The target is an SGNH_hydrolase domain containing protein from an uncultured Caudovirales phage.

Target sequence: MLECLIVGDSIAVGTSNVKMECESYAKSGINSSNWNKKYKDVNLKSEVVIISLGSNDYKGIDTEKEIKLLRNKVKASRVYWILPAIKPHVQDIVKKVAEENGDIILPITRLQKDGIHPSWAGYKELAEKAK

Starting nanobody, numbered sequentially: EVQLVESGGGLVQPGGSLRLSCAASGRTDSIFRMGWFRQAPGQEREFVALIFLGNGRTDYSDSAKGRFTISRDNAKNTVYLQMNSLKPEDTGVYFCAAKEFDEGVRVYWGQGTQVTVSS

Predicted complex (target, then binder):
Amino acid sequence: MLECLIVGDSIAVGTSNVKMECESYAKSGINSSNWNKKYKDVNLKSEVVIISLGSNDYKGIDTEKEIKLLRNKVKASRVYWILPAIKPHVQDIVKKVAEENGDIILPITRLQKDGIHPSWAGYKELAEKAK
Amino acid sequence: EVQLVESGGGLVQPGGSLRLSCAASGRTDSIFRMGWFRQAPGQEREFVALIFLGNGRTDYSDSAKGRFTISRDNAKNTVYLQMNSLKPEDTGVYFCAAKEFDEGVRVYWGQGTQVTVSS
């Protein structure tokens, strides 16, 4: 019985560092297409699932298709999406997919200088809000 | 395989102190974080404290900050939770957790140790 699971890119890695109780399938720099390829056979069943993907997607990636593919495999009571801080088109897609599935959006409110990654306080806030 | 064994729980009066220990054994070379969680009957398990074994950085829940201190023994695969100024709301089962660093991270849990704060 898995209590929570974190999946995605470097932001998922950082959140997992703070939210100790969650197991994770995450890799820094990974885009949504490569995430699906790398983790195609993992079991995404958990009470809570936290997803961070899309910040590394380039124009050739159909982000909506890729994150819907992932979301369709998720079996959870609550699903949280960490909203990318960049790429407005990706942000819109994440919001749309979350809304369609009754999922919860977690915005990044405290960022590092790069404007992409949460600060340490930002990671703590994400970990605390993803109950 | 990592095994975690907690000890040091018990009955204590309000205002008292306890020191919990968590000894890690097995394949511990991949464990880079350890922490403490607690659970009262009928409630979800809640975060108390964590320590990064590599650099010693710590973090605490709001309820633990200022009263509890997580520490480690460099010579042992053991972490401690010093709990001071205990209150009845600190009552619960305290679990040690250990987490691997890297992709596909698993979480290991101890069996828990009971802490009861009551007059």

All structures and binding effects here are model predictions, not experimental findings.

What does R106N do to the starting binder, the first parent, whose CDR3 residue Arg106 grazes the target's Glu23?

Result: The change is predicted to impair binding, and the mutant cannot be placed reliably. Arginine's positive charge may matter beside the acidic Glu23.

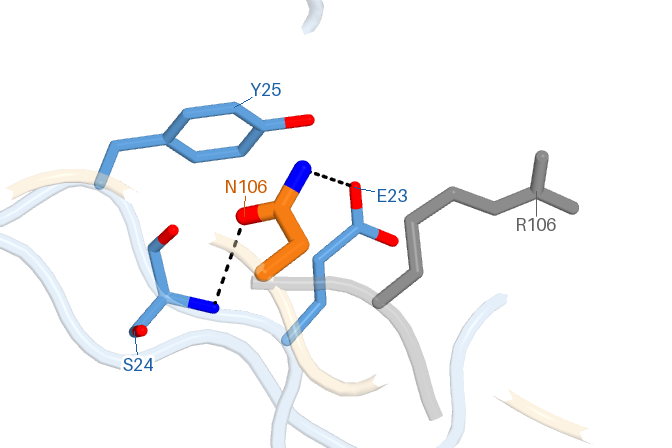
R106N near target Glu23, Ser24 and Tyr25, with the old side chain gray, the new one orange and target residues blue. Throughout, dashed lines are the polar contacts of just the one model drawn; the text counts only contacts that most of the models share.

What happens with G35V, where CDR1's Gly35 lightly touches the target's Met20?

Result: Predicted binding diminishes, and the pose becomes uncertain. A branched side chain may crowd Met20 where glycine leaves room.

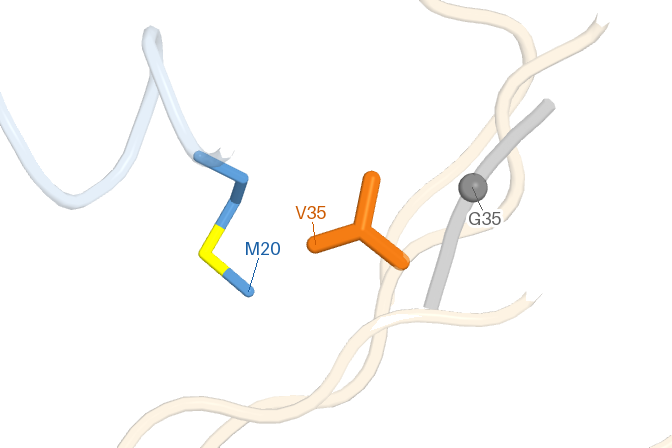
G35V beside target Met20.

How does D59N fare, given that CDR2's Asp59 rests against the target's Lys124 and forms a salt bridge with it?

Result: Predicted binding is about the same, so the parent stays. Asn59 still lies against Lys124 without the salt bridge, and the binder's Glu103 loses its own with target Lys38. Neither charge pair seems essential.

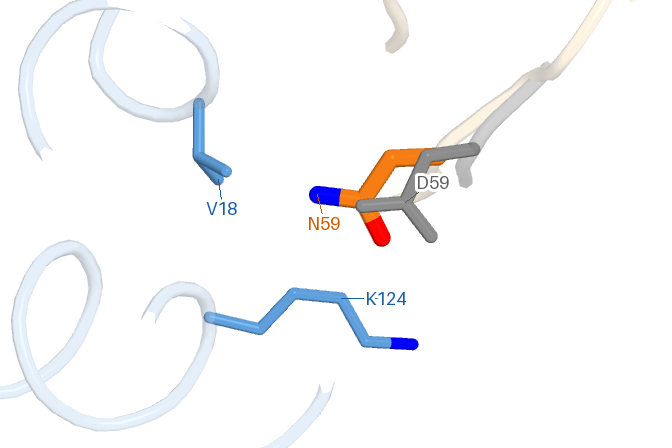
D59N with target Val18 and Lys124.

What about D29P, at a CDR1 residue with no lasting target contact?

Result: This mutant is predicted to improve binding and becomes the parent. Pro29 makes no steady contact either, so the contacts do not explain the gain. Proline may stiffen the loop in a useful shape.

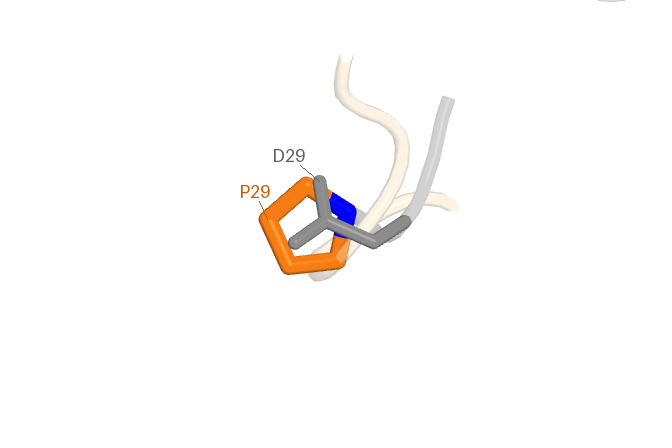
D29P, with no target residue close enough to show.

What do R33Y, G35V and K99L do together? In CDR1, Arg33 lies against target Asn17 and Met20, and Gly35 brushes Met20. CDR3's Lys99 leans on Met20 and hydrogen-bonds to target Ser16 and the backbones of Ser16, Lys19, Met20 and Cys22.

Result: The trio is predicted to destabilize the complex severely, leaving no dependable pose. Leucine cannot supply lysine's side-chain hydrogen bonds, and G35V was already unfavorable alone, but the blame cannot be apportioned.

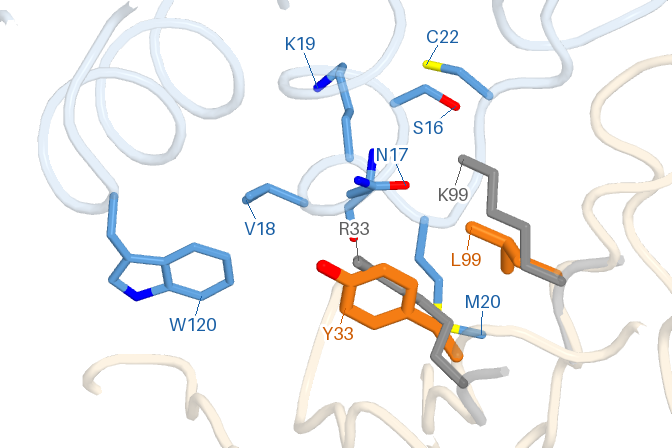
K99L and R33Y laid onto the parent's pose, near target Ser16 to Met20, Cys22 and Trp120.

What follows from D102G, when CDR3's Asp102 has no steady partner on the target?

Result: Predicted binding holds level, and the parent is retained. Gly102 grazes target Ala26, while the binder's Glu103 gains backbone hydrogen bonds to target Ala26 and Tyr39. Glycine may let the loop shift, to no net benefit.

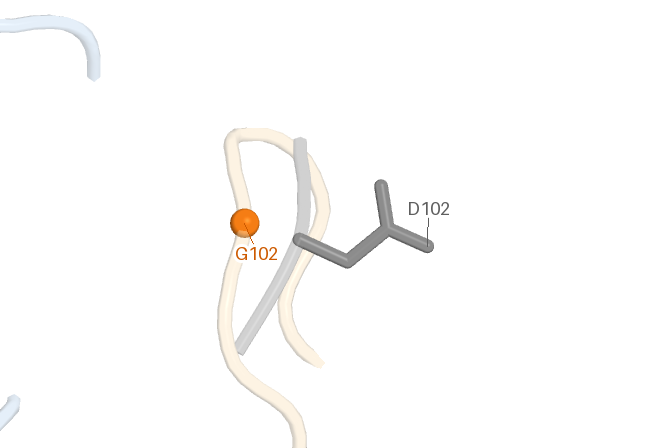
D102G, with no target residue near enough to draw.

How do G35R, A97K and V105L fare together? Gly35 and CDR3's Ala97 skim the target's Met20, while Val105 shares a backbone hydrogen bond with target Ser24.

Result: They are predicted to impair binding greatly, and no trustworthy pose emerges. Two long, charged side chains may fit poorly around the hydrophobic Met20, though no change is tested separately.

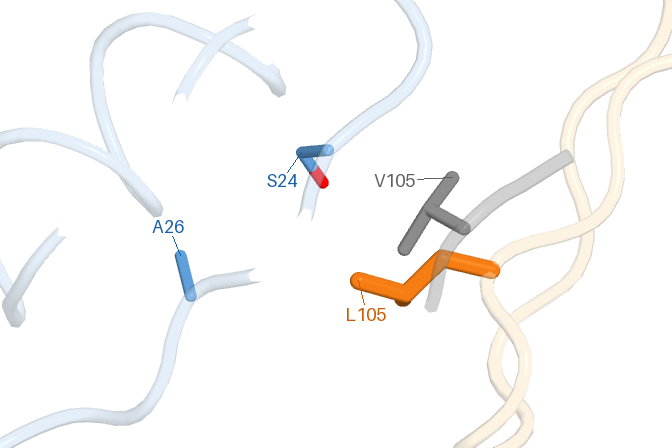
V105L laid onto the parent's pose, with target Ser24 and Ala26.

What does R33Q do in CDR1, where Arg33 lies against the target's Asn17 and Met20?

Result: It is predicted to boost binding greatly, and this mutant becomes the parent. Gln33 hydrogen-bonds to the Asn17 backbone and keeps the Met20 contact. A shorter, neutral side chain may fit better near the binder's positive Lys99. The gain comes even though Lys99 loses its hydrogen bond to Met20 and the binder's Glu103 loses salt bridges to target Lys27 and Lys38.

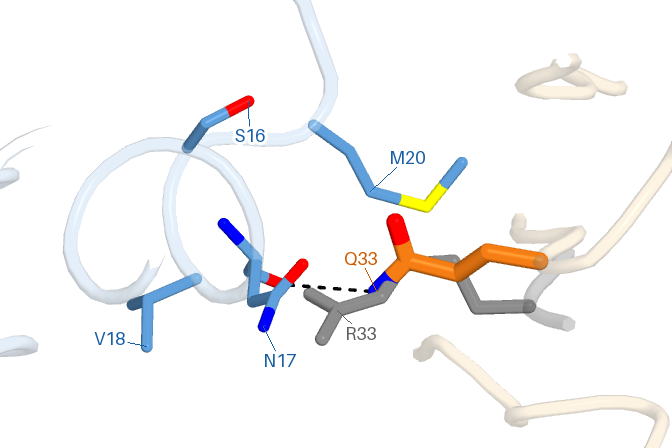
R33Q with target Ser16, Asn17, Val18 and Met20.

What comes of E103L, now that CDR3's Glu103 only brushes the target's Tyr25?

Result: Predicted binding is essentially unchanged, and the parent stays. Leu103 lightly touches target Tyr39 and Val42, probably too little hydrophobic contact to matter.

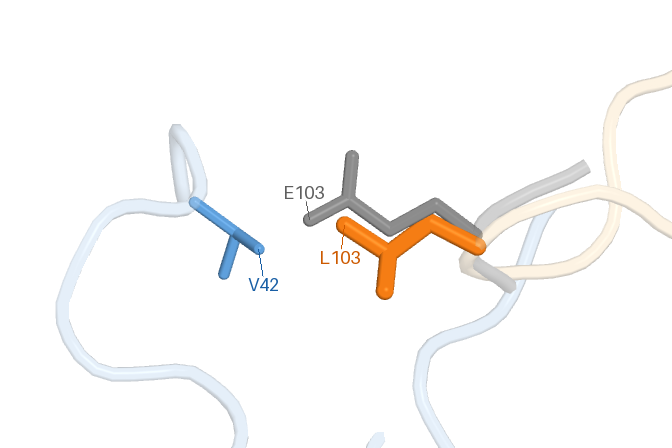
E103L near target Val42.

And I31V, where CDR1's Ile31 makes no sustained target contact?

Result: The model sees little difference, so Ile31 remains. Val31 also lacks a steady partner, so trimming a methyl group probably leaves the interface alone.

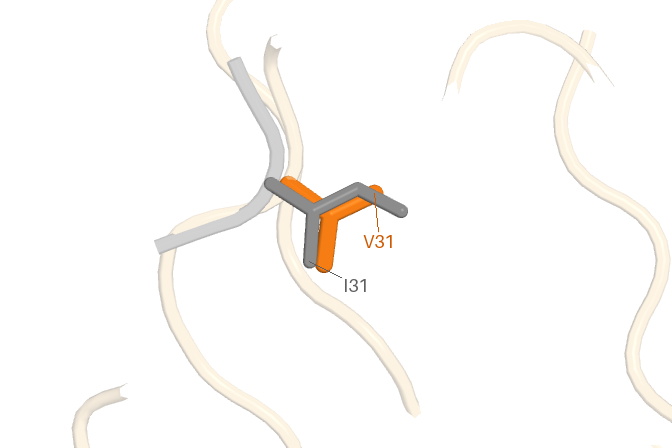
I31V, with no target residue within drawing range.

What is the effect of M34R, at a CDR1 residue that just reaches the target's Met20?

Result: The change is predicted to be neutral and is not kept. Arg34 touches Met20 just as lightly, suggesting that this side chain points away from the target.

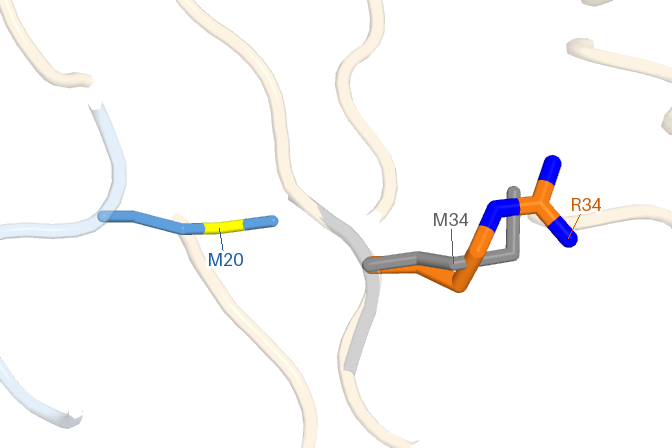
M34R near target Met20.

What happens with A97L, where CDR3's Ala97 skims the target's Met20?

Result: Binding is predicted to stay level, and the parent stands. Leu97 presses more fully against Met20, while the binder's Lys99 trades a hydrogen bond to the target's Lys19 backbone for one to Met20. A larger hydrophobic residue apparently fits here but adds little.

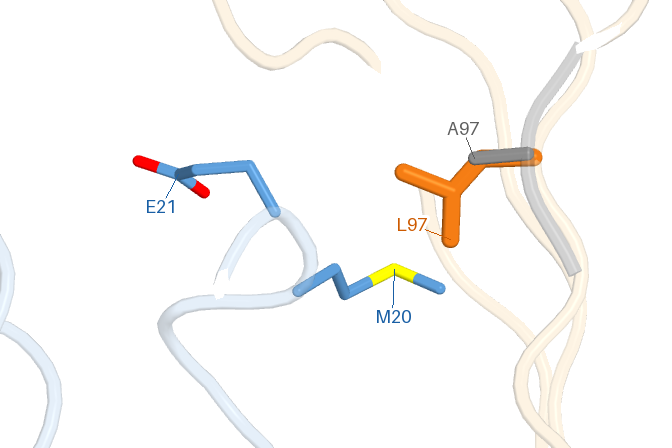
A97L with target Met20 and Glu21.

What do R57I, T58S and E103L do together? In CDR2, Arg57 rests on the target's Trp120 and Thr58 has no steady contact, while Glu103 brushes target Tyr25.

Result: Predicted binding hardly moves, and none of the changes is kept. Neither Ile57 nor Ser58 holds a target contact, while Leu103 settles against target Tyr39. The Arg57 contact seems dispensable, unless that gain offsets its loss.

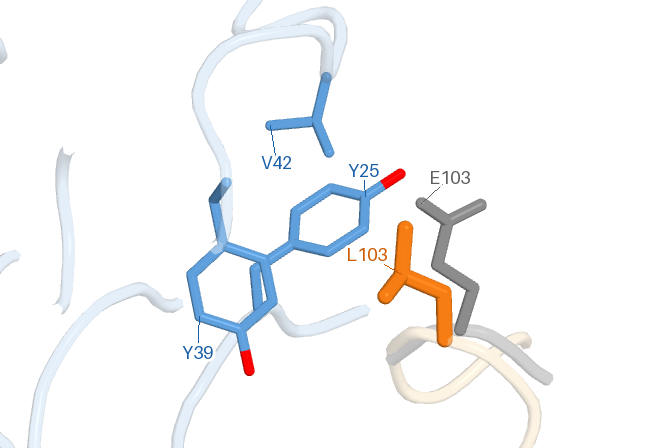
E103L with target Tyr25, Tyr39 and Val42.

What about Q33F, A97Q and V105I? The binder's Gln33 hydrogen-bonds to target Asn17 and contacts Met20, Ala97 grazes Met20, and Val105 pairs its backbone with target Ser24.

Result: This combination is predicted to diminish binding sharply, with no reliable placement on the target. Phenylalanine cannot make glutamine's side-chain hydrogen bond and may be too bulky, but the other changes could also contribute.

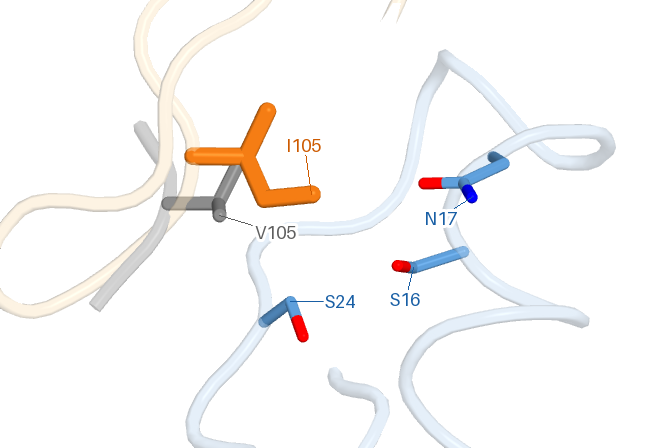
V105I laid onto the parent's pose, with target Ser16, Asn17 and Ser24.

How do F52Y, D59F and E103D fare? CDR2's Phe52 lies against target Asn17 and Trp120. Asp59 contacts target Trp120 through a hydrogen bond and Lys124 through a salt bridge, and Glu103 brushes target Tyr25.

Result: The mutant is predicted to destabilize the complex substantially. Tyr52 keeps Asn17 but loses Trp120, Phe59 touches Trp120 without either polar interaction, and Asp103 still grazes Tyr25. Disruption around Trp120 is a plausible cause. Since D59N was tolerated earlier, lost charge alone seems an unlikely explanation.

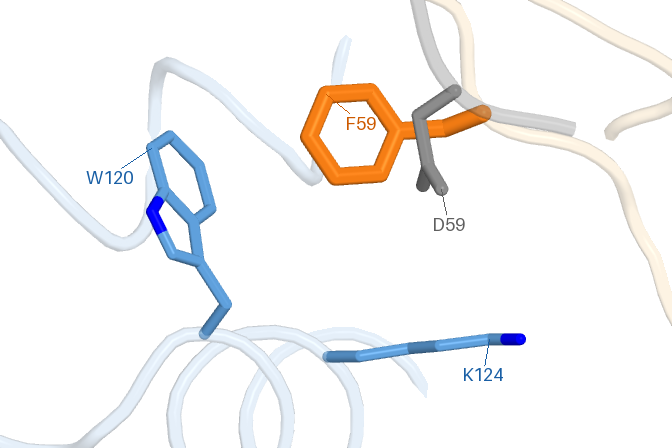
D59F with target Trp120 and Lys124.

What do F101Q, D102G and E103L do in CDR3, where Phe101 and Asp102 lack steady contacts and Glu103 brushes the target's Tyr25?

Result: Together they are predicted to improve binding, and all three are kept. Leu103 rests against target Tyr39, while Gln101 and Gly102 make no lasting contact. D102G and E103L were each neutral alone, and F101Q is never isolated, so the credit belongs to the combination. A more flexible, less acidic loop may seat the leucine better.

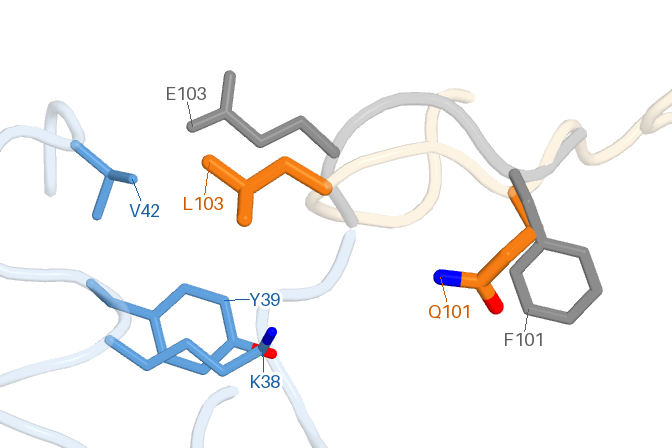
E103L and F101Q near target Lys38, Tyr39 and Val42.

The best design overall carries D29P, R33Q, F101Q, D102G and E103L, and is predicted to bind far better than the start, with a confidently modelled interface.

Final sequence: EVQLVESGGGLVQPGGSLRLSCAASGRTPSIFQMGWFRQAPGQEREFVALIFLGNGRTDYSDSAKGRFTISRDNAKNTVYLQMNSLKPEDTGVYFCAAKEQGLGVRVYWGQGTQVTVSS

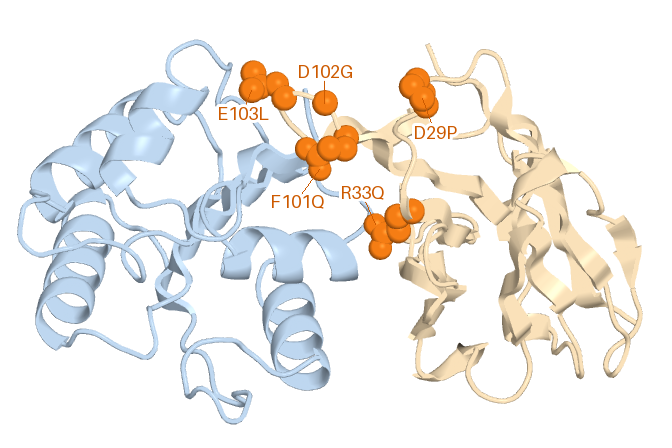
The final complex, with the target pale blue, the binder pale orange and side chains that differ from the start as orange spheres.

What does this target want from a binder?

The predictions favor enclosing the target's Met20 with the binder's Gln33, Phe37, Leu50 and Lys99. Position 33 does best with neutral, polar glutamine, and Lys99 supplies hydrogen bonds to the neighboring target backbone. In CDR3, Val105 and Val107 make backbone hydrogen bonds to target Ser24 and Glu23, with positive Arg106 alongside Glu23. In CDR2, aromatic Phe52 and a small polar residue at 59 suit the patch around target Trp120 and Lys124. Proline at binder position 29 is favored, as is Leu103 against target Tyr39 when accompanied by Gln101 and Gly102.

The predictions argue against enlarging the binder's Gly35 or replacing Arg106 with asparagine. Aromatics at 33 or 59, tyrosine at 52, polar residues at 97, leucine at 99 and larger residues at 105 also warrant caution, though they appear only in combined changes.